Student: The target is an ACT domain-containing protein from Rubricoccaceae: MRSVAASFDDGPAPDVTRFVVTAYGRDTPGVLAAVSTELADMGVNILDVSQKVLQGYFTIVLFADLPAGTVEFGTVRQRLQARGEALGARVLAQHEELFQAMHRP

The starting binder is a nanobody, numbered sequentially along its chain: QVQLVESGGGSVQAGGSLRLSCAASGSDFRILQSGWYRQAPGKQRELVAAINSKGHTKYADFVKGRFTISRDNAKNTVYLQMNSLKPEDTAVYYCKALVVLLDNGGDVEYYWGQGTQVTVSS

A model of the two together, with the target as the first chain:
């Protein structure tokens, strides 16, 4: 049975771009807030968020969708990358399908 | 911390309307997006509607144009206007919000309300 992110998942939505944001770096306060706020300001829907801090490093995995007609996905990637660089964090946005293909056993 | 309080639930006959409200209160926060969920007895909680910070909305398929989510940012309040109610809409309705806490660089957290009962009779 396929599990769907529970937070704000709306079921089948063929007119959206589903993507995953991954971020990592040394533990710096405010990275999740900055990434989440940037996404919200672009009209992205945040579906689920996970952050873990271990040994002074953080990882963030955030599932999201981009409604059609808001901004280009390339713009989302570029703005998130720039925001991460400003905070000393590496931030990547990848299509959900590509993310799943890269991380399946 | 942030607290979400739902109101506006109650009992109505099929075909009736209700307007749910979800007021957020607390110190120094920003709501990034909000949604309404519902849970009928014995069922899993399911999304009804969501609205993001730009006003883009999403609705579950079962809504079929009967419900409208909206927000008033000045009051930190999210609404669900429910029209043409059916007995199948009977459930506890919960507000959920994704919130940035603005102190010390900010945490990002989900908050849930306690729920409000909606009962639709034939």
């Amino acid at each position: 049975m396929r599990s769907v992110a529970a937070s704000f998942d709306d079921g089948p939505a063929p007119d959206v771009t589903r993507f995953v944001v991954t971020a990592y770096g040394r533990d710096t306060p405010g990275v999740l807030a900055a990434v989440s706020t940037e996404l919200a300001d672009m009209g992205v829907n945040i579906l689920d968020v996970s952050q873990k801090v271990l040994q002074g490093y953080f990882t963030i995995v955030l599932f999201a969708d981009l409604p059609a007609g808001t901004v280009e996905f390339g713009t989302v990637r570029q703005r998130l990358q720039a925001r991460g660089e400003a905070l000393g964090a590496r931030v990547l946005a990848q299509h959900e399908e590509l993310f799943q293909a890269m991380h399946r056993p | 911390q942030v607290q979400l309080v739902e109101s506006g639930g109650g009992s109505v006959q099929a075909g009736g309307s209700l307007r749910l409200s979800c007021a957020a209160s607390g110190s120094d926060f920003r709501i990034l997006q909000s949604g309404w969920y519902r849970q009928a007895p014995g069922k899993q909680r399911e999304l009804v509607a969501a609205i993001n910070s730009k006003g883009h909305t999403k609705y579950a398929d079962f809504v079929k144009g009967r419900f409208t989510i909206s927000r008033d940012n000045a009051k930190n309040t999210v609404y669900l206007q429910m029209n043409s109610l059916k007995p199948e809409d009977t459930a506890v309705y919960y507000c959920k919000a994704l919130v940035v806490l603005l102190d010390n660089g900010g945490d990002v957290e989900y908050y849930w309300g306690q729920g409000t009962q909606v009962t639709v009779s034939s």

Where does it sit?

Tutor: On the target's helix residues from Leu32 to Asp41, the following loop, and strand residues including Asn45 to Asp48. All structures and outcomes here are computed, and none is measured.

Student: What does the first trial do, with S34I, K58I and V108I?

Tutor: In the binder, CDR1 Ser34 grazes target Phe8, CDR2 Lys58 forms a salt bridge with target Asp10, and CDR3 Val108 rests on target Leu32, Ala33 and Ser36. The variant is expected to be a much weaker binder. It has no reliable placement, so lost charge and added bulk are both suspects.

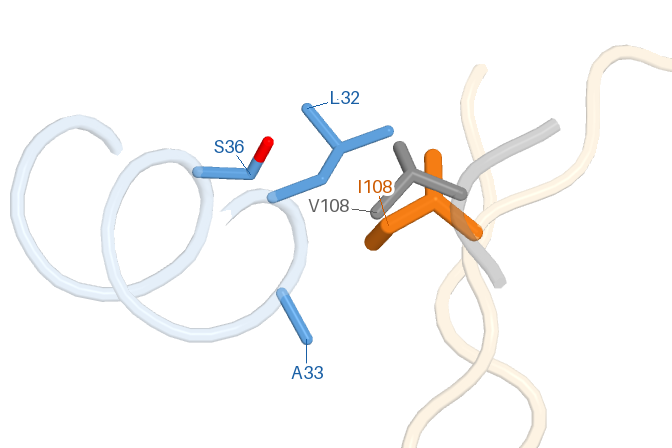
V108I beside target Leu32, Ala33 and Ser36, with the old side chain gray, the new one orange and target residues blue. Throughout, dashed lines are the polar contacts of just the one model drawn; only those that persist from model to model count as bonds in the text.

Student: What about R30K, K58F and N104L?

Tutor: CDR1 Arg30 pairs with target Asp41, Lys58 with target Asp10, and CDR3 Asn104 has no steady partner. Weaker binding is expected. Lys30 keeps its salt bridge and Leu104 stays free, while Phe58 lies against target Asp10, Gly11 and Pro12. Ring packing may not repay the lost charge pair.

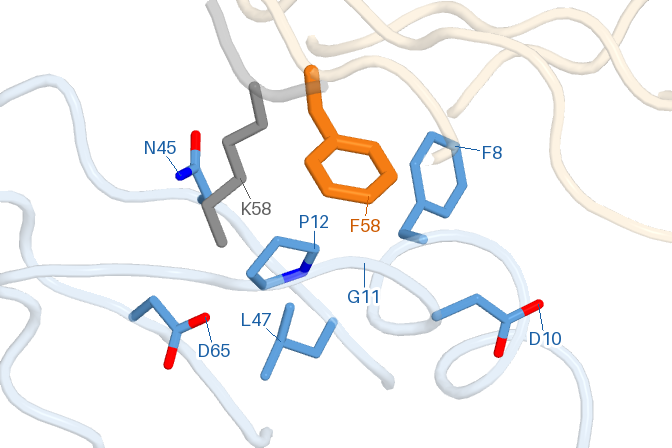
K58F near target Asp10, Gly11 and Pro12.

Student: And L32S alone?

Tutor: The binder's Leu32, in CDR1, packs against target Ser36 and Ala40. Expect a much weaker binder, with no dependable pose. Small, polar serine probably cannot cover that helix surface as leucine does.

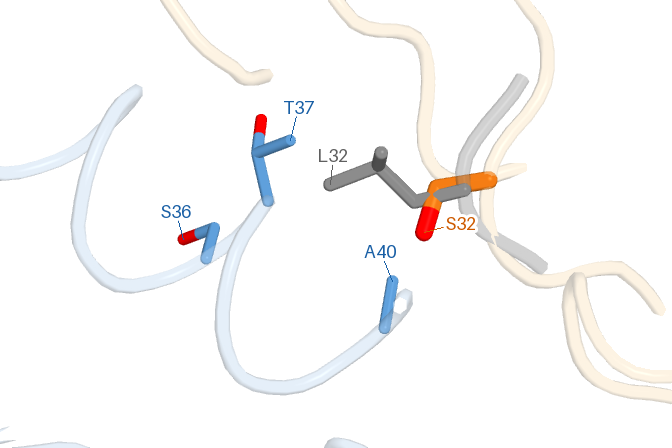
L32S, overlaid on the earlier pose, with target Ser36, Thr37 and Ala40.

Student: Y110F removes just a hydroxyl. What happens?

Tutor: CDR3 Tyr110 leans on target Phe8. This is expected to be a stronger binder, and becomes the working design. Phe110 packs against target Asp48, and binder Gln33 also leaves Phe8. Without its hydroxyl, the ring may settle more easily along the strand.

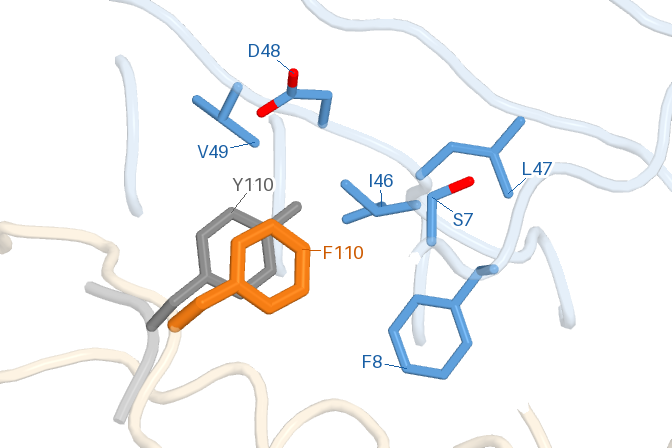
Y110F with target Phe8 and Asp48.

Student: What does Q33N do?

Tutor: CDR1 Gln33 lies against target Asn45 and Ile46, hydrogen bonding to the latter's backbone. The prediction is a weaker binder. Asn33 keeps the bond but packs on target Phe8 instead, and binder Gly106 gains a backbone bond to target Ala33. The shorter side chain seems to fit the strand less well.

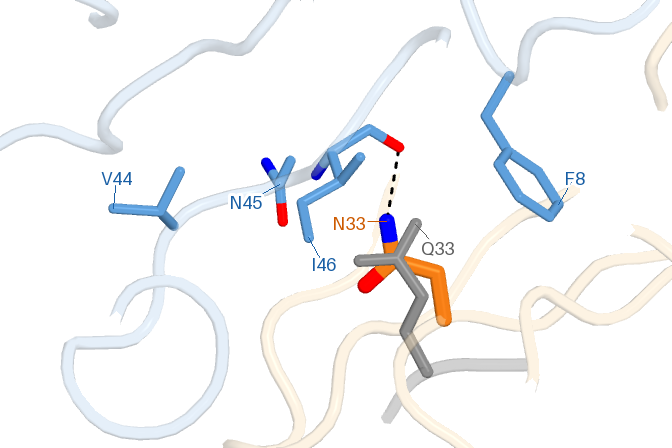
Q33N among target Phe8, Asn45 and Ile46.

Student: Suppose Q33S, L98A and F110Y come together?

Tutor: Gln33 and CDR3 Leu98 both touch target Ile46, and Phe110 meets target Asp48. Binding is expected to be much weaker, and no clear pose emerges. Shrinking both side chains may uncover Ile46, though the trial also undoes Y110F.

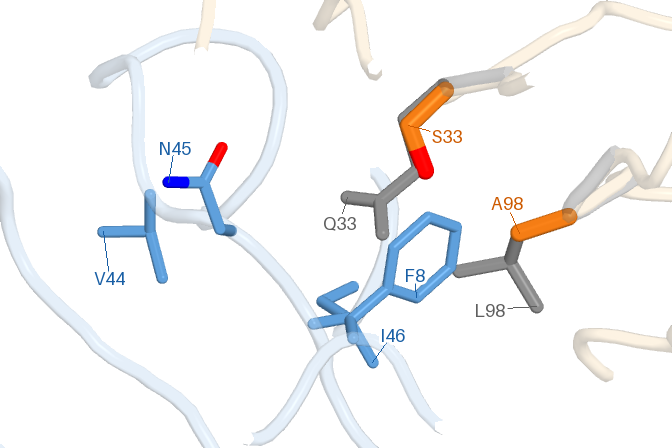
Q33S and L98A, overlaid on the earlier pose, near target Asn45 and Ile46.

Student: How about K54P, G55D and H56Y in CDR2?

Tutor: Lys54 contacts target Asp41 and Gly43, Gly55 has no steady partner, and His56 brushes target Pro67. This variant is expected to be a weaker binder. Tyr56 reaches target Thr70, but Pro54 and Asp55 hold nothing. Binder Gln33 gains a hydrogen bond to target Asn45, while binder Asn52 and Ser53 lose theirs to the backbone of target Gly43 and Ala40. Proline or aspartate may distort the turn.

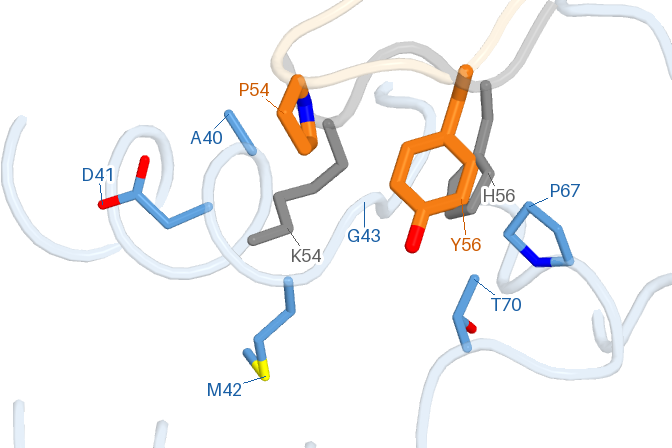
H56Y and K54P with target Asp41, Gly43, Pro67 and Thr70.

Student: And G55A, H56Y and K58R?

Tutor: Gly55 is free, His56 skims target Pro67, and Lys58 in the working design pairs with target Asp65. A stronger binder is expected, so all three mutations carry forward. Ala55 stays free, Tyr56 packs on target Thr70, and Arg58 keeps the salt bridge. A larger ring and arginine's broad charged group could both help, but neither is isolated.

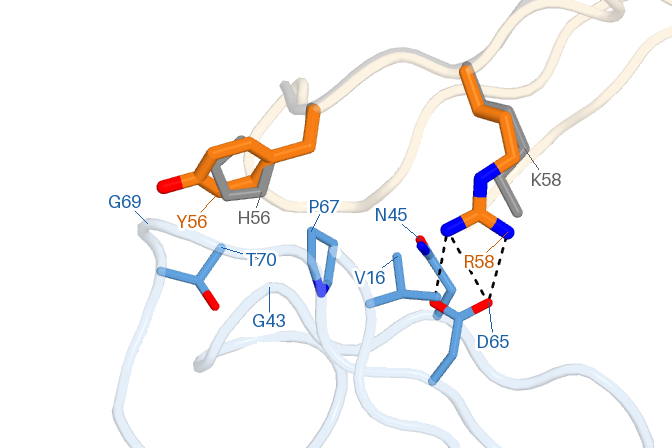
K58R and H56Y with target Asp65, Pro67 and Thr70.

Student: What comes of L32Q, V108Y and F110W?

Tutor: Binder Leu32 and Val108 cover the target helix, and Phe110 now spans target Ile46, Leu47 and Asp48. The expected result is a much weaker binder, lacking a trustworthy pose. Polarity at 32 or crowding by the bigger rings could be responsible.

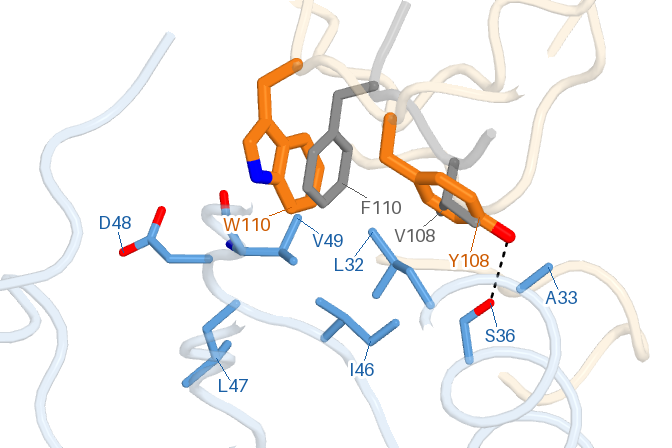
F110W and V108Y with target Leu32, Ala33, Ser36 and Ile46 to Asp48.

Student: What about Q33N on this working design?

Tutor: Gln33 packs on target Ile46 and bonds to its backbone. Again a weaker binder is expected. Asn33 retains only the hydrogen bond, the nanobody shifts, and Phe110 loses target Leu47. Glutamine's extra length probably lets it bond and pack at once.

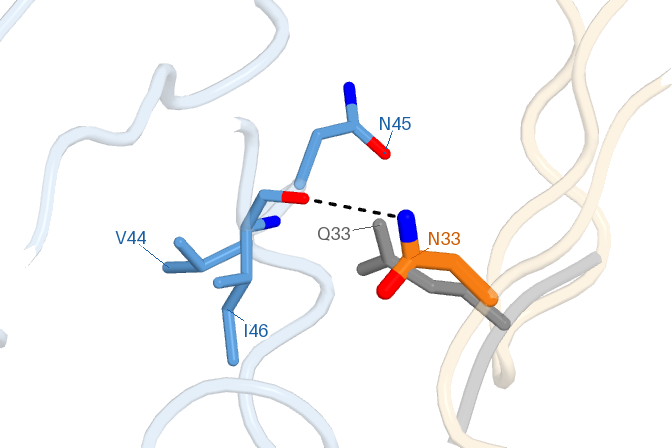
Q33N beside target Val44, Asn45 and Ile46.

Student: And R58K, L98F and G105S?

Tutor: Arg58 pairs with target Asp65, Leu98 touches target Ile46, and CDR3 Gly105 makes a backbone hydrogen bond with target Gly30. Predicted binding is weaker. Lys58 keeps the bridge and Phe98 adds target Ser36 and Val49, but Ser105 loses the bond. In the shifted pose, Val108 leaves target Ser36 and Phe110 leaves target Leu47. The new ring may displace its neighbors.

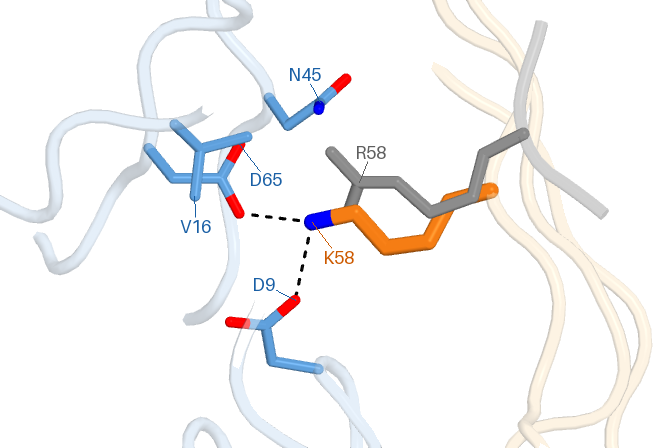
R58K near target Asn45 and Asp65.

Student: How do L32Y, Q33T and F110R fare?

Tutor: Binder Leu32 sits on target Ser36 and Ala40, while Gln33 and Phe110 hold the strand around target Ile46. The variant is expected to be a much weaker binder and cannot be placed with confidence. Changing shape or charge at so many packed positions may be too disruptive.

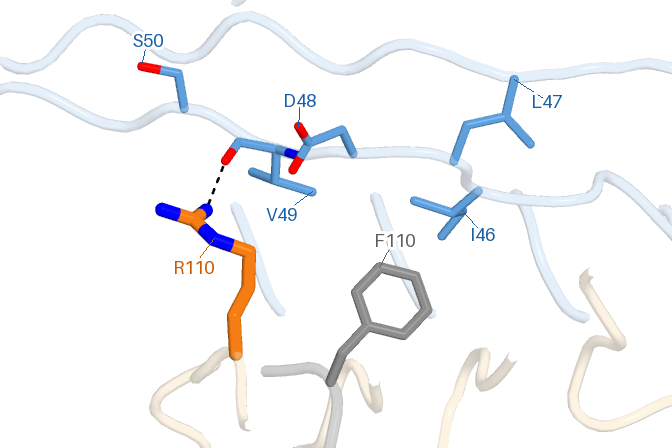
F110R beside target Ile46, Leu47 and Asp48.

Student: What does K54V do alone?

Tutor: Lys54 lies against target Asp41 and Gly43. Expected binding is about the same, so the working design stays. The pose moves, and Val54 touches only Gly43, suggesting that lysine's charge adds little here.

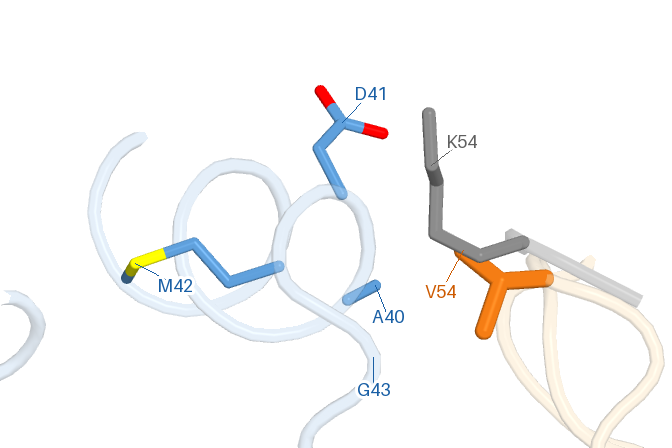
K54V near target Asp41 and Gly43.

Student: And Y56N, R58V and F110V?

Tutor: Their current partners are target Thr70, Asp65 and Ile46 to Asp48, respectively. A much weaker binder is expected. The replacements only graze the target, and Val108 loses target Ser36 as the nanobody moves. These smaller side chains probably lack reach, and valine cannot form the salt bridge.

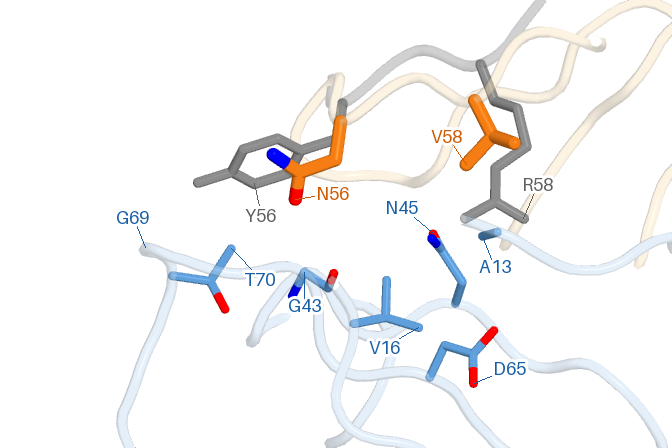
R58V and Y56N with target Asp65 and Thr70.

Student: What about R30K, L32F and G105S?

Tutor: Arg30 pairs with target Asp41, binder Leu32 covers target Ser36 and Ala40, and Gly105 bonds to target Gly30. Expect much weaker binding. Phe32 slides to target Ala33 and Ser36, while Lys30 and Ser105 lose steady contact. Binder Asn52 loses its bonds to target Gly43 and Asn45, and Lys54 leaves Gly43. The bulky ring may push the nanobody out of register.

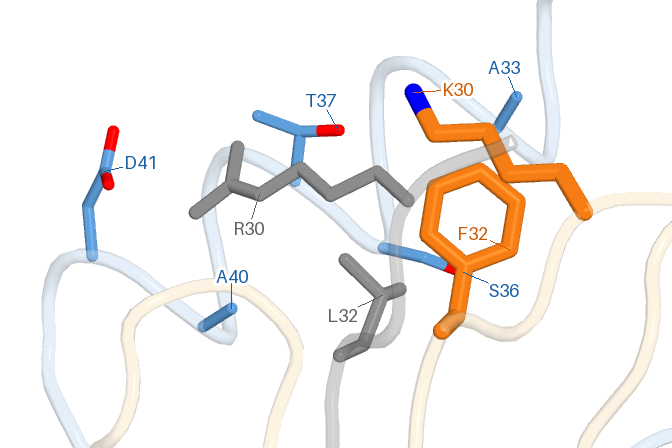
L32F and R30K with target Ala33, Ser36, Ala40 and Asp41.

Student: And R30N, Y56S and R58Y?

Tutor: The arginines pair with target Asp41 and Asp65, and Tyr56 rests on target Thr70. This is expected to be a much weaker binder. The pose shifts, Asn30 and Ser56 hold nothing, and Tyr58 just brushes target Val4. Gln33 gains packing on target Asn45, apparently too little to replace the salt bridges.

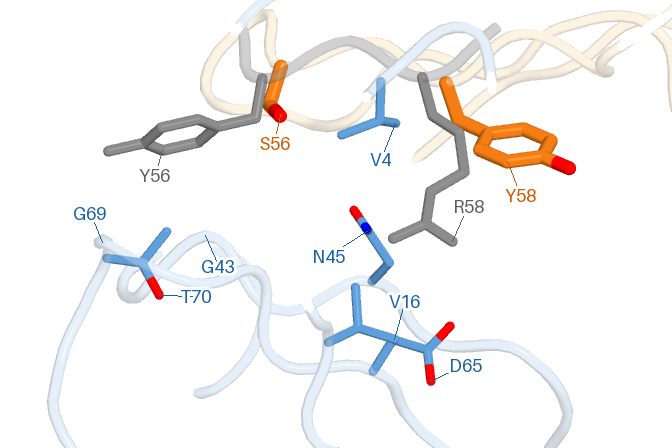
R58Y and Y56S near target Val4, Asp65 and Thr70.

Student: What happens with S53F, R58N and V108I?

Tutor: CDR2 Ser53 touches target Ala40, Arg58 pairs with target Asp65, and Val108 covers target Leu32, Ala33 and Ser36. The prediction is a much weaker binder. In a shifted pose, Phe53 keeps Ala40 and Gln33 gains target Asn45, but Ile108 loses Ala33 and Asn58 has no partner. The missing salt bridge is a plausible contributor.

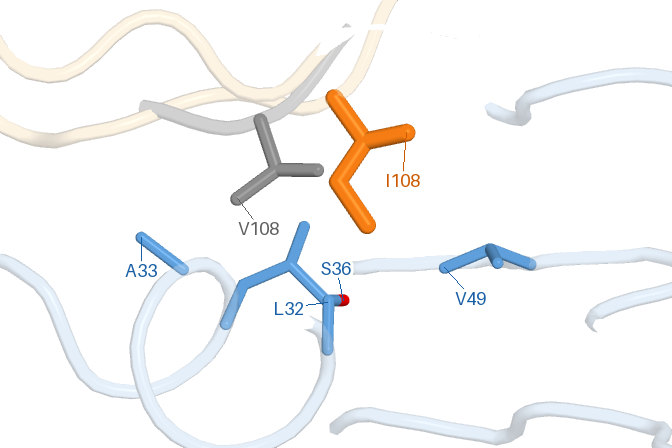
V108I with target Leu32, Ala33 and Ser36.

Student: And F29L, K54V and L102F?

Tutor: CDR1 Phe29 and CDR3 Leu102 make no steady contact, and Lys54 touches target Asp41 and Gly43. The variant is expected to be a stronger binder and becomes the working design. Val54 keeps Gly43, the pose adjusts, and Gln33 gains target Asn45. Leu29 and Phe102 remain free, so contacts explain little. Since K54V alone is neutral, the other mutations may help by shaping the loops.

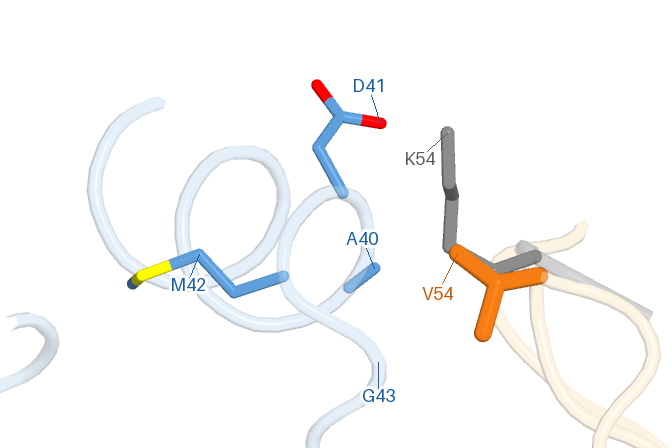
K54V beside target Asp41 and Gly43.

Student: What do Q33L, Y56I and R58N do?

Tutor: Gln33 holds target Asn45 and Ile46, Tyr56 now rests on target Pro67, and Arg58 pairs with target Asp65. A weaker binder is expected. The nanobody shifts, with Leu33 packing on target Phe8 and Asn45, Ile56 on target Pro67 and Thr70, and Asn58 skimming target Gly11 and Pro12. That packing probably cannot replace the lost hydrogen bond and salt bridge.

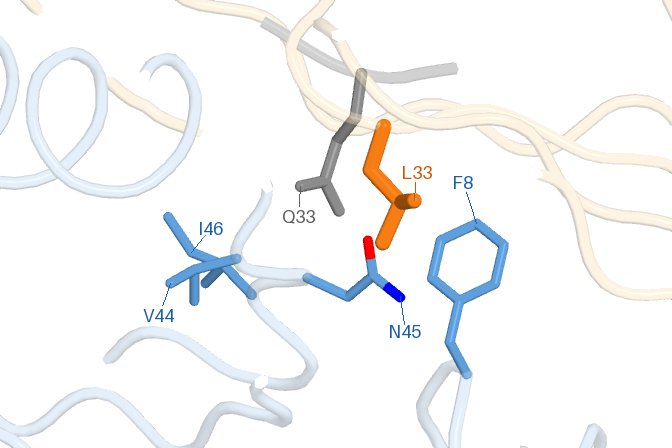
Q33L with target Phe8, Asn45 and Ile46.

Student: Which design is best overall?

Tutor: The one carrying F29L, K54V, G55A, H56Y, K58R, L102F and Y110F. It has a confidently modelled interface and is expected to be a much stronger binder than the start: QVQLVESGGGSVQAGGSLRLSCAASGSDLRILQSGWYRQAPGKQRELVAAINSVAYTRYADFVKGRFTISRDNAKNTVYLQMNSLKPEDTAVYYCKALVVLFDNGGDVEFYWGQGTQVTVSS

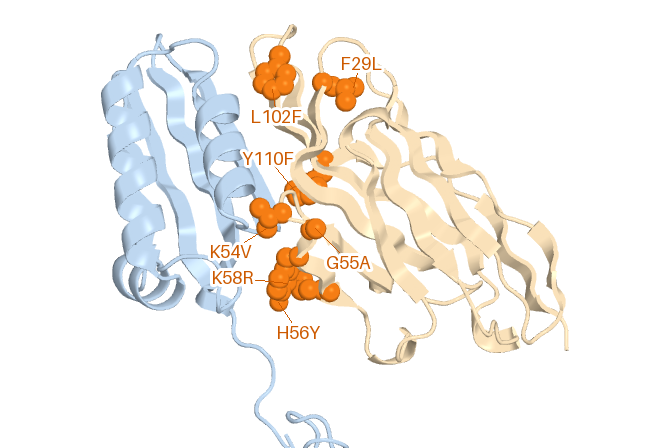
The whole final complex, target pale blue and binder pale orange, with side chains that differ from the start as orange spheres.

Student: So what does this target want from a binder?

Tutor: The predictions favor modest nonpolar side chains on its helix: binder Leu32 against target Ser36 and Ala40, and binder Val100 and Val108 around target Ala33. Along the strand, they favor Gln33 bonding to the backbone of target Ile46, Leu98 packing on that residue, and phenylalanine over tyrosine at 110, beside target Leu47.

Around the edges, they favor Arg30 and Arg58 pairing with target Asp41 and Asp65, Asn52 bonding to target Gly43 and Asn45, and Tyr56 near target Pro67. Position 54 accepts lysine or valine.

The clearest things to avoid are serine at binder position 32 and asparagine at 33, both tested alone. The predictions also disfavor uncharged residues at 58, added bulk at 32 or 108, and proline at 54 with aspartate at 55, though that evidence comes only from combined mutations.